# Nanobody substitutions against an Arthrobacter agilis Hpt domain-containing protein

The target, an Hpt domain-containing protein from Arthrobacter agilis: MTRPEHGTRQPTLVDLGVLETLESHLDDARAAHAFVLDYIEGFAERFLRLNVALGDRDLPAAHDAALSLRSSSSMAGAPRLAAHAARLEDAITHGDLQASRQALALIGPCGLETVSELRSLYLNRVLQGSV

The starting nanobody, numbered sequentially along the chain: EVQLVESGGGLVQPGGSLRLSCAASGVILLIYILGWFRQAPGKGREFVATHGESVIGDRTNYADSVKGRFTISRDNAGNSVYLQMNSLRAEDTAVYYCLFQEWHQGPKGYFWIYWGQGTQVTVSS

This is the structural model for those sequences.
């Protein structure tokens, strides 16, 4: 028993290391900052469209929205939200509406927490460089 | 209780214009997103446009089918949203619903989504 017995460990909410890597790859920290700001301010609209598409049983639209959420969350350093979006994406692909609604119910609260944490940790860090 | 009232729908010829209005009333804690969806007969609700405030100004999104023809805007003084629809086509015929999404951040954060009753837009030659 030399390793933790939680092989199904929940991903971290925010991974700032991902954002440091993004800044390095873009060779422009302002581009990474703009991406994260757009992600934070765009989450509510993404959630709205996902919620409506699933409620209307528009599975192609719901799948596209879940895929977009997963991809953008991974790039923004939000692995927990990305994992929930991946679970939703899988449930939609299998036509499992109950599993889809269960995953959606986790995405809303997790997304709000993620946005708040990114704003506090990432945007606050940038602003505090001038205080 | 938030109540949404749409107006401005009607009958118009192809190529014409309409301006939809939506007034929100009630207790509004934080307005985040106002928007429009539409529903044609026998179809599900289709996204049209959203408007939200952002740090660098307005944040707007449009369905590809309406980009360049429709413009969403918001009343600076109140809780009203507008949809200016130009170059209307037969495929724009639908009931248009305004919506309002509000949420509360924090450990027990949640979303509220409110819908209007709808206003009919008919584009017919």
């Amino acid at each position: 028993m030399t390793r933790p017995e939680h092989g199904t460990r929940q991903p971290t909410l925010v991974d700032l290391g991902v954002l440091e890597t993004l800044e390095s790859h873009l060779d422009d920290a302002r581009a990474a900052h703009a991406f994260v700001l757009d992600y934070i301010e765009g989450f509510a609209e993404r959630f709205l469209r996902l919620n409506v598409a699933l409620g209307d049983r528009d599975l192609p639209a719901a799948h596209d929205a879940a895929l977009s959420l997963r991809s953008s969350s991974s790039m923004a350093g939000a692995p927990r939200l990305a994992a929930h979006a991946a679970r939703l994406e899988d449930a939609i692909t299998h036509g499992d509406l109950q599993a889809s609604r269960q995953a959606l119910a986790l995405i809303g609260p997790c997304g709000l927490e993620t946005v708040s944490e990114l704003r506090s940790l990432y945007l606050n860090r940038v602003l505090q460089g001038s205080v | 209780e938030v109540q949404l009232v749409e107006s401005g729908g009607g009958l118009v010829q192809p190529g014409g214009s309409l301006r939809l209005s939506c007034a929100a009333s009630g207790v509004i804690l934080l307005i985040y997103i106002l928007g429009w969806f539409r529903q044609a007969p026998g179809k599900g609700r289709e996204f049209v446009a959203t408007h939200g405030e952002s740090v660098i100004g307005d944040r707007t999104n449009y369905a590809d089918s309406v980009k360049g023809r429709f413009t969403i805007s918001r009343d600076n003084a109140g809780n009203s949203v507008y949809l200016q629809m130009n170059s209307l086509r037969a495929e724009d015929t639908a009931v248009y619903y305004c919506l309002f999404q509000e949420w509360h951040q924090g450990p027990k954060g949640y979303f509220w989504i409110y819908w209007g009753q709808g206003t009919q837009v008919t584009v017919s030659s």

All structures and substitution effects here are computed predictions, not measurements.

## Round 1: G109I

Binder G109, in CDR3, only grazes target P109 and L112. Introduced into this binder, G109I is a predicted improvement for binding and enters the parent sequence. Isoleucine rests against both residues, probably supplying nonpolar surface that glycine lacks. Binder Y32, I33 and F47 also gain contacts with target L112, L48 and E45, respectively.

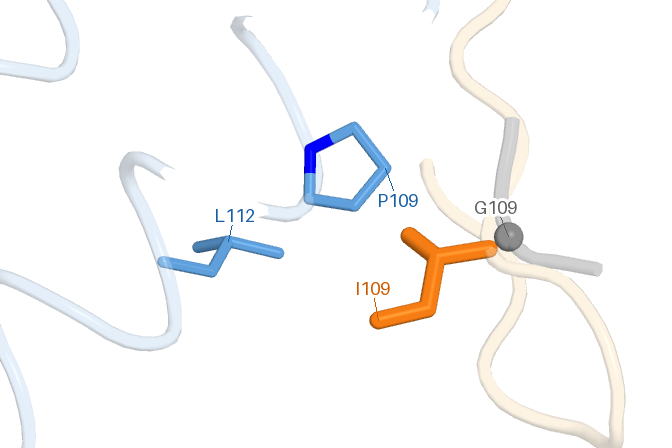
G109I beside target P109 and L112, with the old side chain gray, the new one orange and target residues blue. Each close-up shows one of several predicted models, with close polar atoms joined by dashes; the text goes by what most predictions agree on, which may be fewer bonds.

## Round 2: D58S

Binder D58, in CDR2, has no consistent target contact. In the modelled complex, D58S binds less favorably than the parent sequence and is dropped. Serine makes no lasting contact either, so the contacts leave this unexplained.

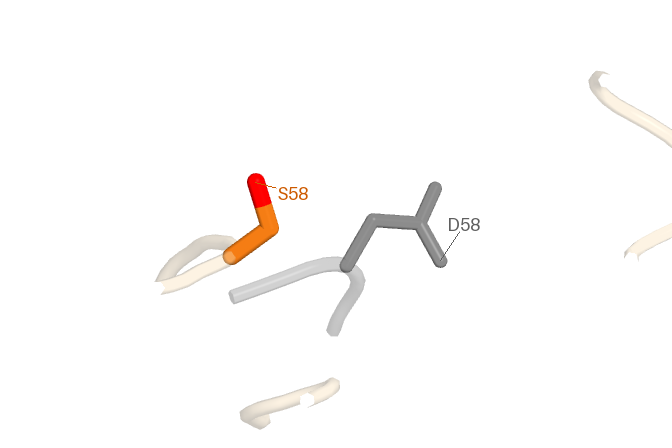
D58S, with no target residue close enough to draw.

## Round 3: I109T+I113D

In CDR3, binder I109 rests against target P109 and L112, and I113 against L48. Carrying I109T+I113D, the binder is predicted to interact far more weakly than the parent sequence, which stays. The variant cannot be placed reliably on the target. Both substitutions put polar groups against nonpolar surface, so either could be responsible.

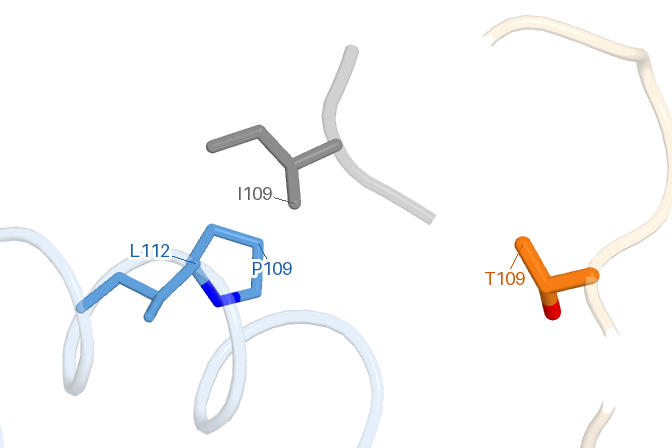
I109T near target P109 and L112.

## Round 4: E53W+I113V

Binder E53, in CDR2, has no stable contact, while I113 meets target L48. E53W+I113V is a large predicted setback and is discarded. No dependable binding arrangement emerges. Tryptophan may crowd CDR2, or the shorter valine may cover L48 poorly; the pair cannot tell us which.

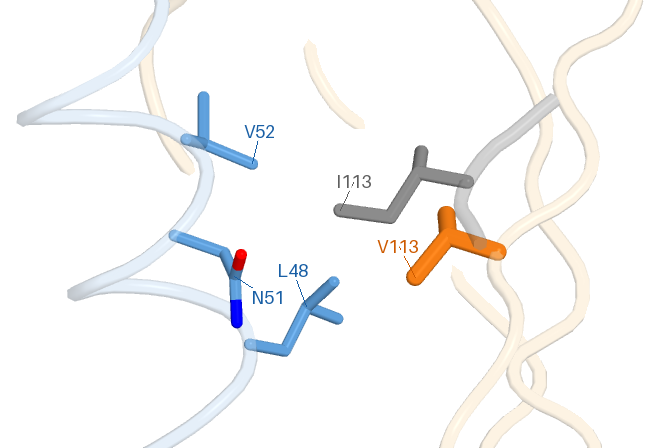
I113V near target L48, N51 and V52.

## Round 5: V55F

Binder V55, in CDR2, lies against target R119. In the model, V55F binds about as favorably as the parent sequence, which is retained. Phenylalanine finds no steady partner, suggesting that valine's contact contributes little.

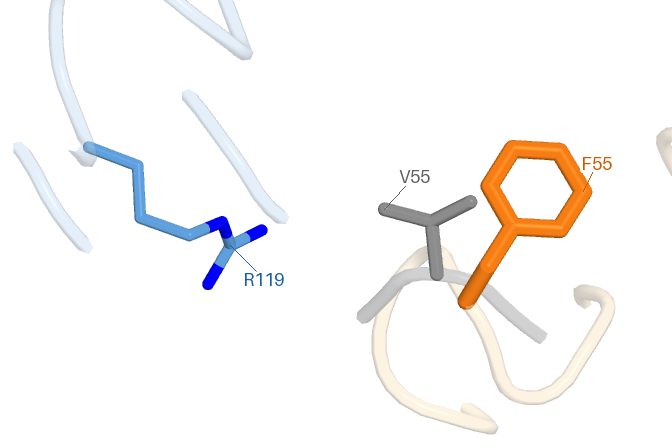
V55F near target R119.

## Round 6: I56L

Binder I56, in CDR2, touches target E41 and R119. With I56L, the predicted interaction is much weaker, so the parent sequence stands. Leucine meets target L37 instead. Binder T50, S54 and R59 gain contacts, but binder F47 loses target E45 and I109 loses target P109. Moving the side chain's branch point seems to shift the wider fit.

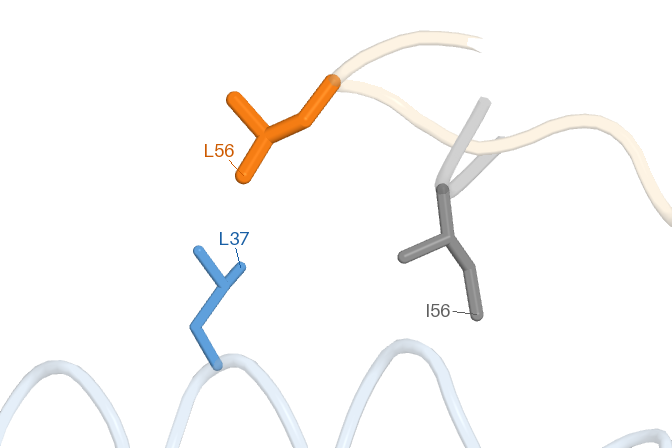
I56L beside target L37.

## Round 7: V55F+G57S

Binder V55 touches target R119, while nearby G57 has no regular partner. V55F+G57S is a predicted improvement, and both substitutions join the parent sequence.

F55 again lacks a stable contact, but S57 settles against target E41. Binder T50 gains target E45, and binder R59 trades a salt bridge with target E41 for a hydrogen bond to the D38 backbone. Since V55F alone is neutral, serine probably drives the gain, perhaps by steadying the loop, though it may need F55 beside it.

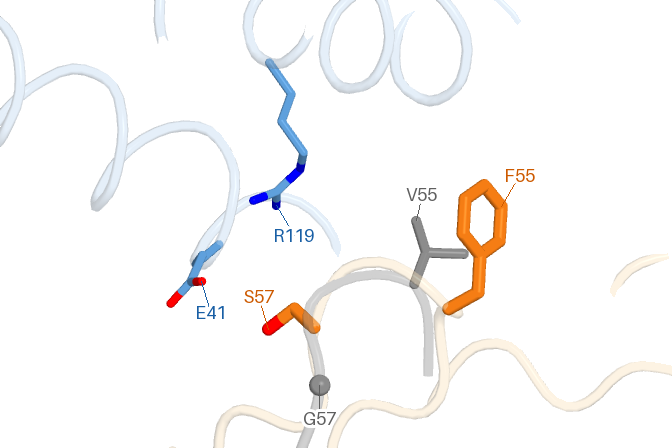
V55F+G57S with target E41 and R119.

## Round 8: I56G+Q101L

Binder I56 now only brushes target V115 and R119, while Q101, in CDR3, lies against target F47 and L48. The modelled I56G+Q101L variant binds far less favorably than the parent sequence and is dropped. G56 has no lasting contact, and L101 keeps only L48. Binder Y32 loses target A44 and L112, and S57 loses E41. Either substitution could be disturbing the fit.

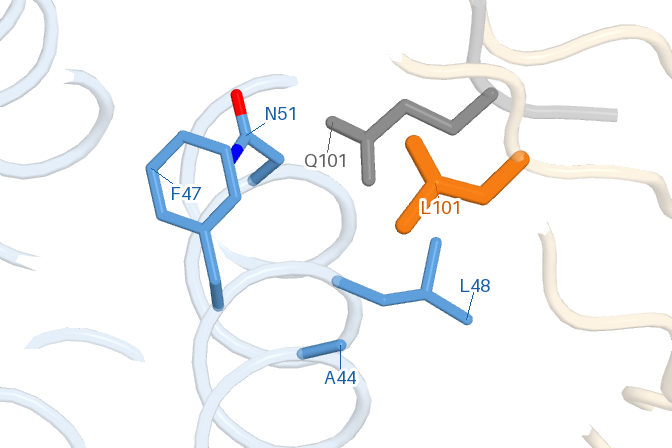
Q101L among target A44, F47, L48 and N51.

## Round 9: L30S+S54L

Neither binder L30, in CDR1, nor S54, in CDR2, consistently touches the target. Carrying L30S+S54L, the binder forms a much weaker predicted interaction, and the parent sequence stays. S30 remains unengaged, while L54 reaches target A44 and L112. Binder Y32 loses those same partners, suggesting competition for space. Binder R59 regains its salt bridge to target E41, but S57 loses that residue.

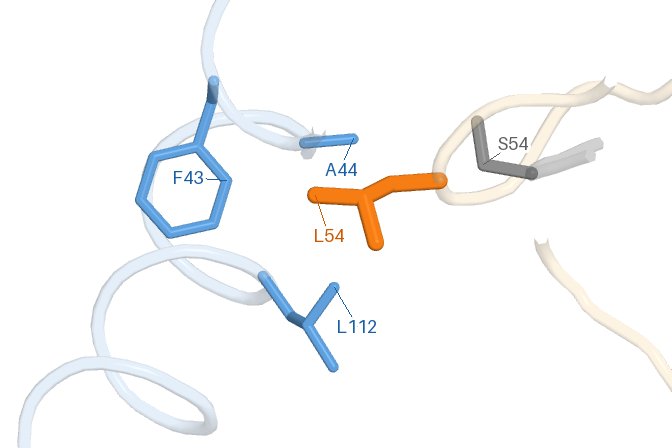
S54L near target F43, A44 and L112.

## Round 10: Q101L

Binder Q101 contacts target F47 and L48. Alone, Q101L is a major predicted setback and is not kept. The model finds no reliable placement, and this substitution could by itself account for round 8. Nonpolar neighbors do not guarantee that leucine fits: glutamine's reach or polar tip may matter.

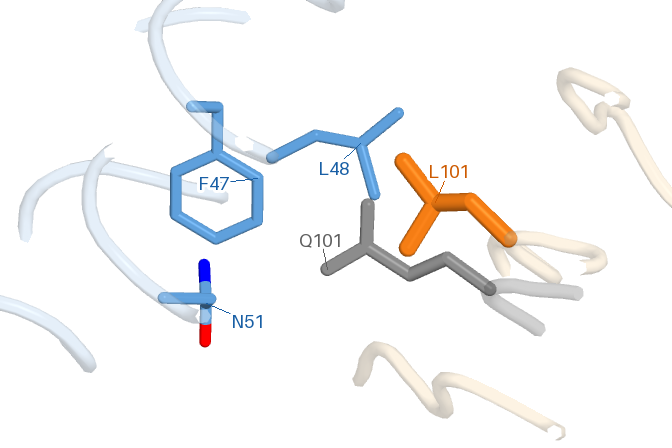
Q101L near target F47, L48 and N51.

## Round 11: I56G+W103F

Binder I56 skims target V115 and R119, and W103, in CDR3, leans on L112. In the computed complex, I56G+W103F binds far less favorably than the parent sequence and is discarded. G56 has no steady contact, while F103 keeps L112. Binder F55 gains target V115 and a backbone hydrogen bond to R119, and S57 hydrogen-bonds to target E41. These added contacts do not explain the decline.

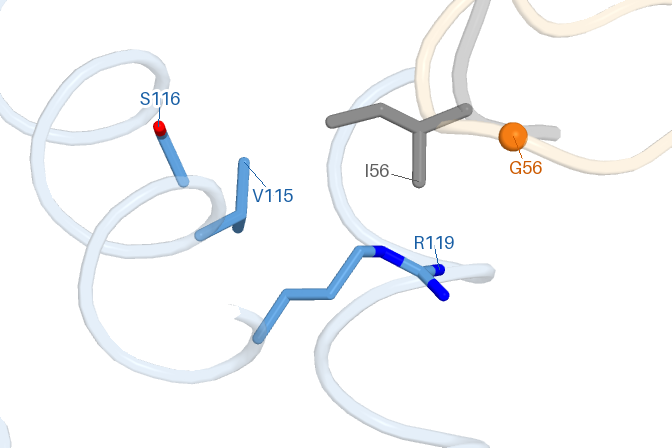
I56G near target V115, S116 and R119.

## Round 12: W103F

Binder W103 sits against target L112. With W103F alone, the predicted interaction is weaker, so the parent sequence keeps tryptophan. Phenylalanine still reaches L112, though its smaller ring may cover less, and binder S57 loses target E41. The decline is milder than in round 11, suggesting that I56G adds a cost there.

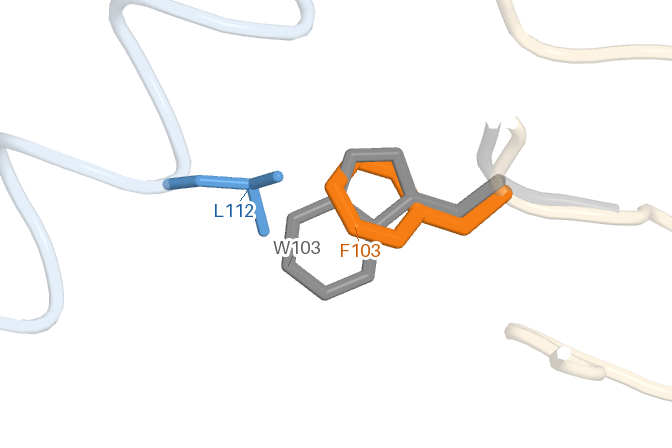
W103F beside target L112.

## Round 13: I33A

Binder I33, in CDR1, spans target A44, E45 and L48. I33A is a predicted setback and is dropped. Alanine only grazes A44 and L48, and although binder Y32 gains target F47, the smaller side chain probably leaves this patch underfilled.

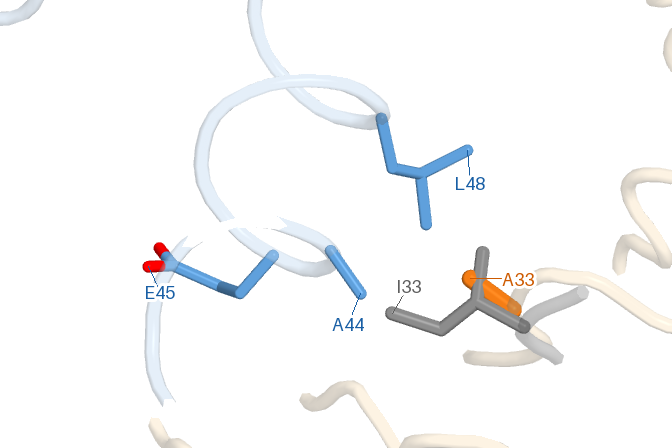
I33A facing target A44, E45 and L48.

## Round 14: S54L

Binder S54 has no regular target partner. Modelled alone, S54L binds far less favorably than the parent sequence, which stands. Leucine reaches target L112, while binder Y32 again loses A44 and L112, and S57 loses E41. L30S is therefore not needed for round 9's decline; position 54 seems to accommodate leucine poorly.

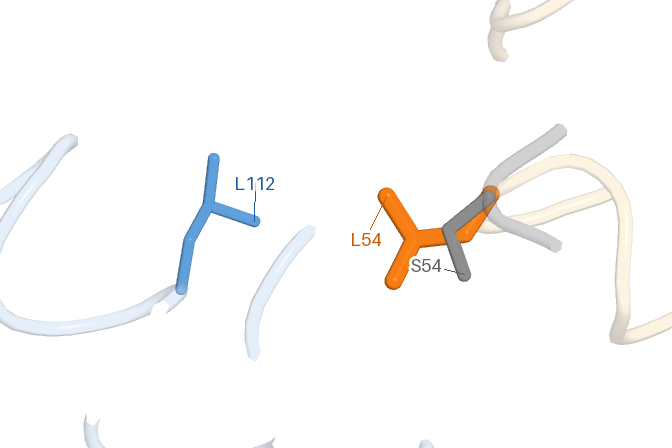
S54L beside target L112.

## Round 15: I56T+L99E

Binder I56 lightly touches target V115 and R119, and L99, in CDR3, meets L48. Carrying I56T+L99E, the binder has a far weaker predicted interaction, and neither substitution is kept. Its position on the target is uncertain. A charge against L48 is plausibly costly, but threonine may also contribute, given the other results at position 56.

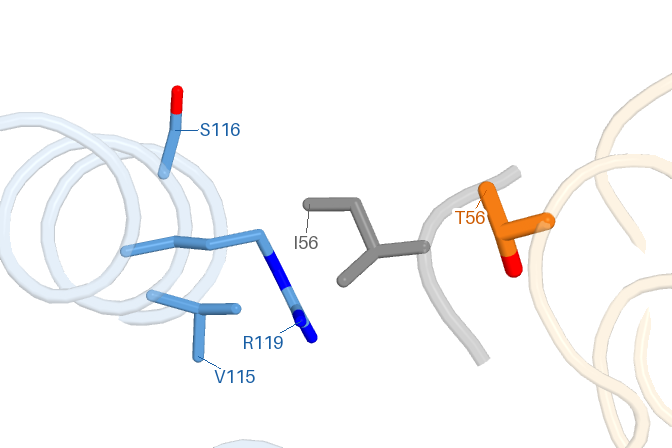
I56T near target V115, S116 and R119.

## Round 16: S54L+W103F

Binder S54 lacks a stable contact, while W103 meets target L112. S54L+W103F is a large predicted setback, leaving the parent sequence unchanged. F103 retains L112, and L54 has no consistent partner. Each substitution is unfavorable alone, but these contacts do not show why, so competition with binder Y32 may be only part of leucine's cost.

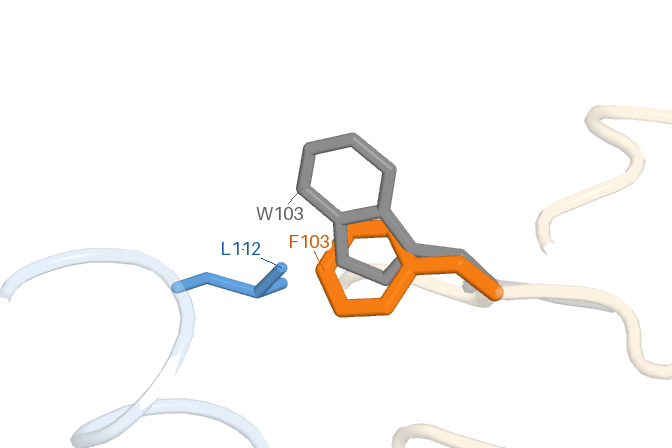
W103F near target L112.

## Round 17: Q101L+W103F

Binder Q101 touches target F47 and L48, and W103 touches L112. The Q101L+W103F variant is computed to bind much less favorably than the parent sequence and is discarded. As with Q101L alone, no trustworthy arrangement emerges, so the smaller ring at 103 appears to offer no rescue.

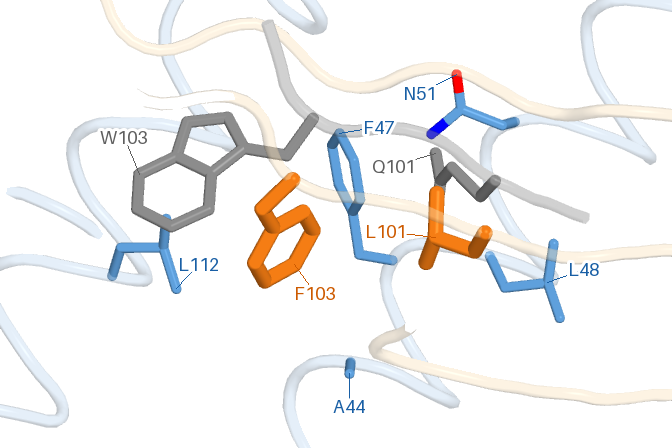
Q101L+W103F with target A44, F47, L48, N51 and L112.

## Round 18: I33T+S57T

Binder I33 covers target A44, E45 and L48, and S57 lies against E41. With I33T+S57T, the predicted interaction is far weaker, and the parent sequence stays. T33 keeps only L48, while T57 hydrogen-bonds to E41. Lost nonpolar coverage would agree with I33A, but S57T's share is unknown.

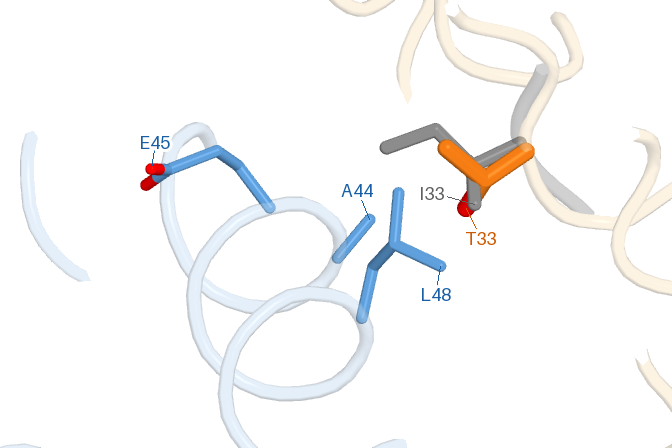
I33T facing target A44, E45 and L48.

## The resulting design

The best design, from round 7, carries V55F+G57S+G109I. It is predicted to bind far more favorably than the starting nanobody, with moderate confidence in the modelled interface.

Its sequence: EVQLVESGGGLVQPGGSLRLSCAASGVILLIYILGWFRQAPGKGREFVATHGESFISDRTNYADSVKGRFTISRDNAGNSVYLQMNSLRAEDTAVYYCLFQEWHQGPKIYFWIYWGQGTQVTVSS

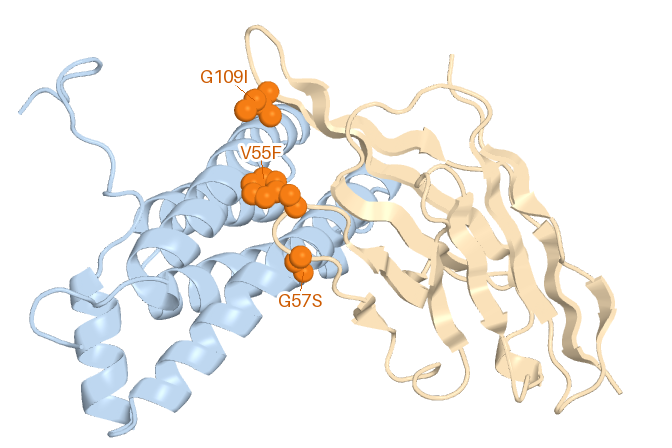
The final complex, with the target pale blue, the binder pale orange and side chains that differ from the start as orange spheres.

## What this target wants from a binder

The predictions favor substantial nonpolar side chains against the target's helical face. Binder I33, L99 and I113 gather around target L48, while Y32, W103, I109 and F111 surround L112. Isoleucine is favored over glycine at 109 and over alanine at 33, and tryptophan over phenylalanine at 103. Binder Q101, against target F47 and L48, is strongly preferred to leucine. Framework F37 and W115 cover target V52, though neither is varied here.

The target's acidic residues have polar partners in the model. Binder R45 and R59, also unvaried, form salt bridges with target D56 and D38, while binder S57, favored alongside F55, meets E41.

The predictions argue against leucine at binder positions 54 and 56, and against serine at 58, even though the original residues touch the target little in the final model. They also discourage acidic side chains facing target L48, although that evidence comes only from paired substitutions. A new contact is not enough by itself: the favored designs add contacts while preserving the nonpolar fit around target L48 and L112.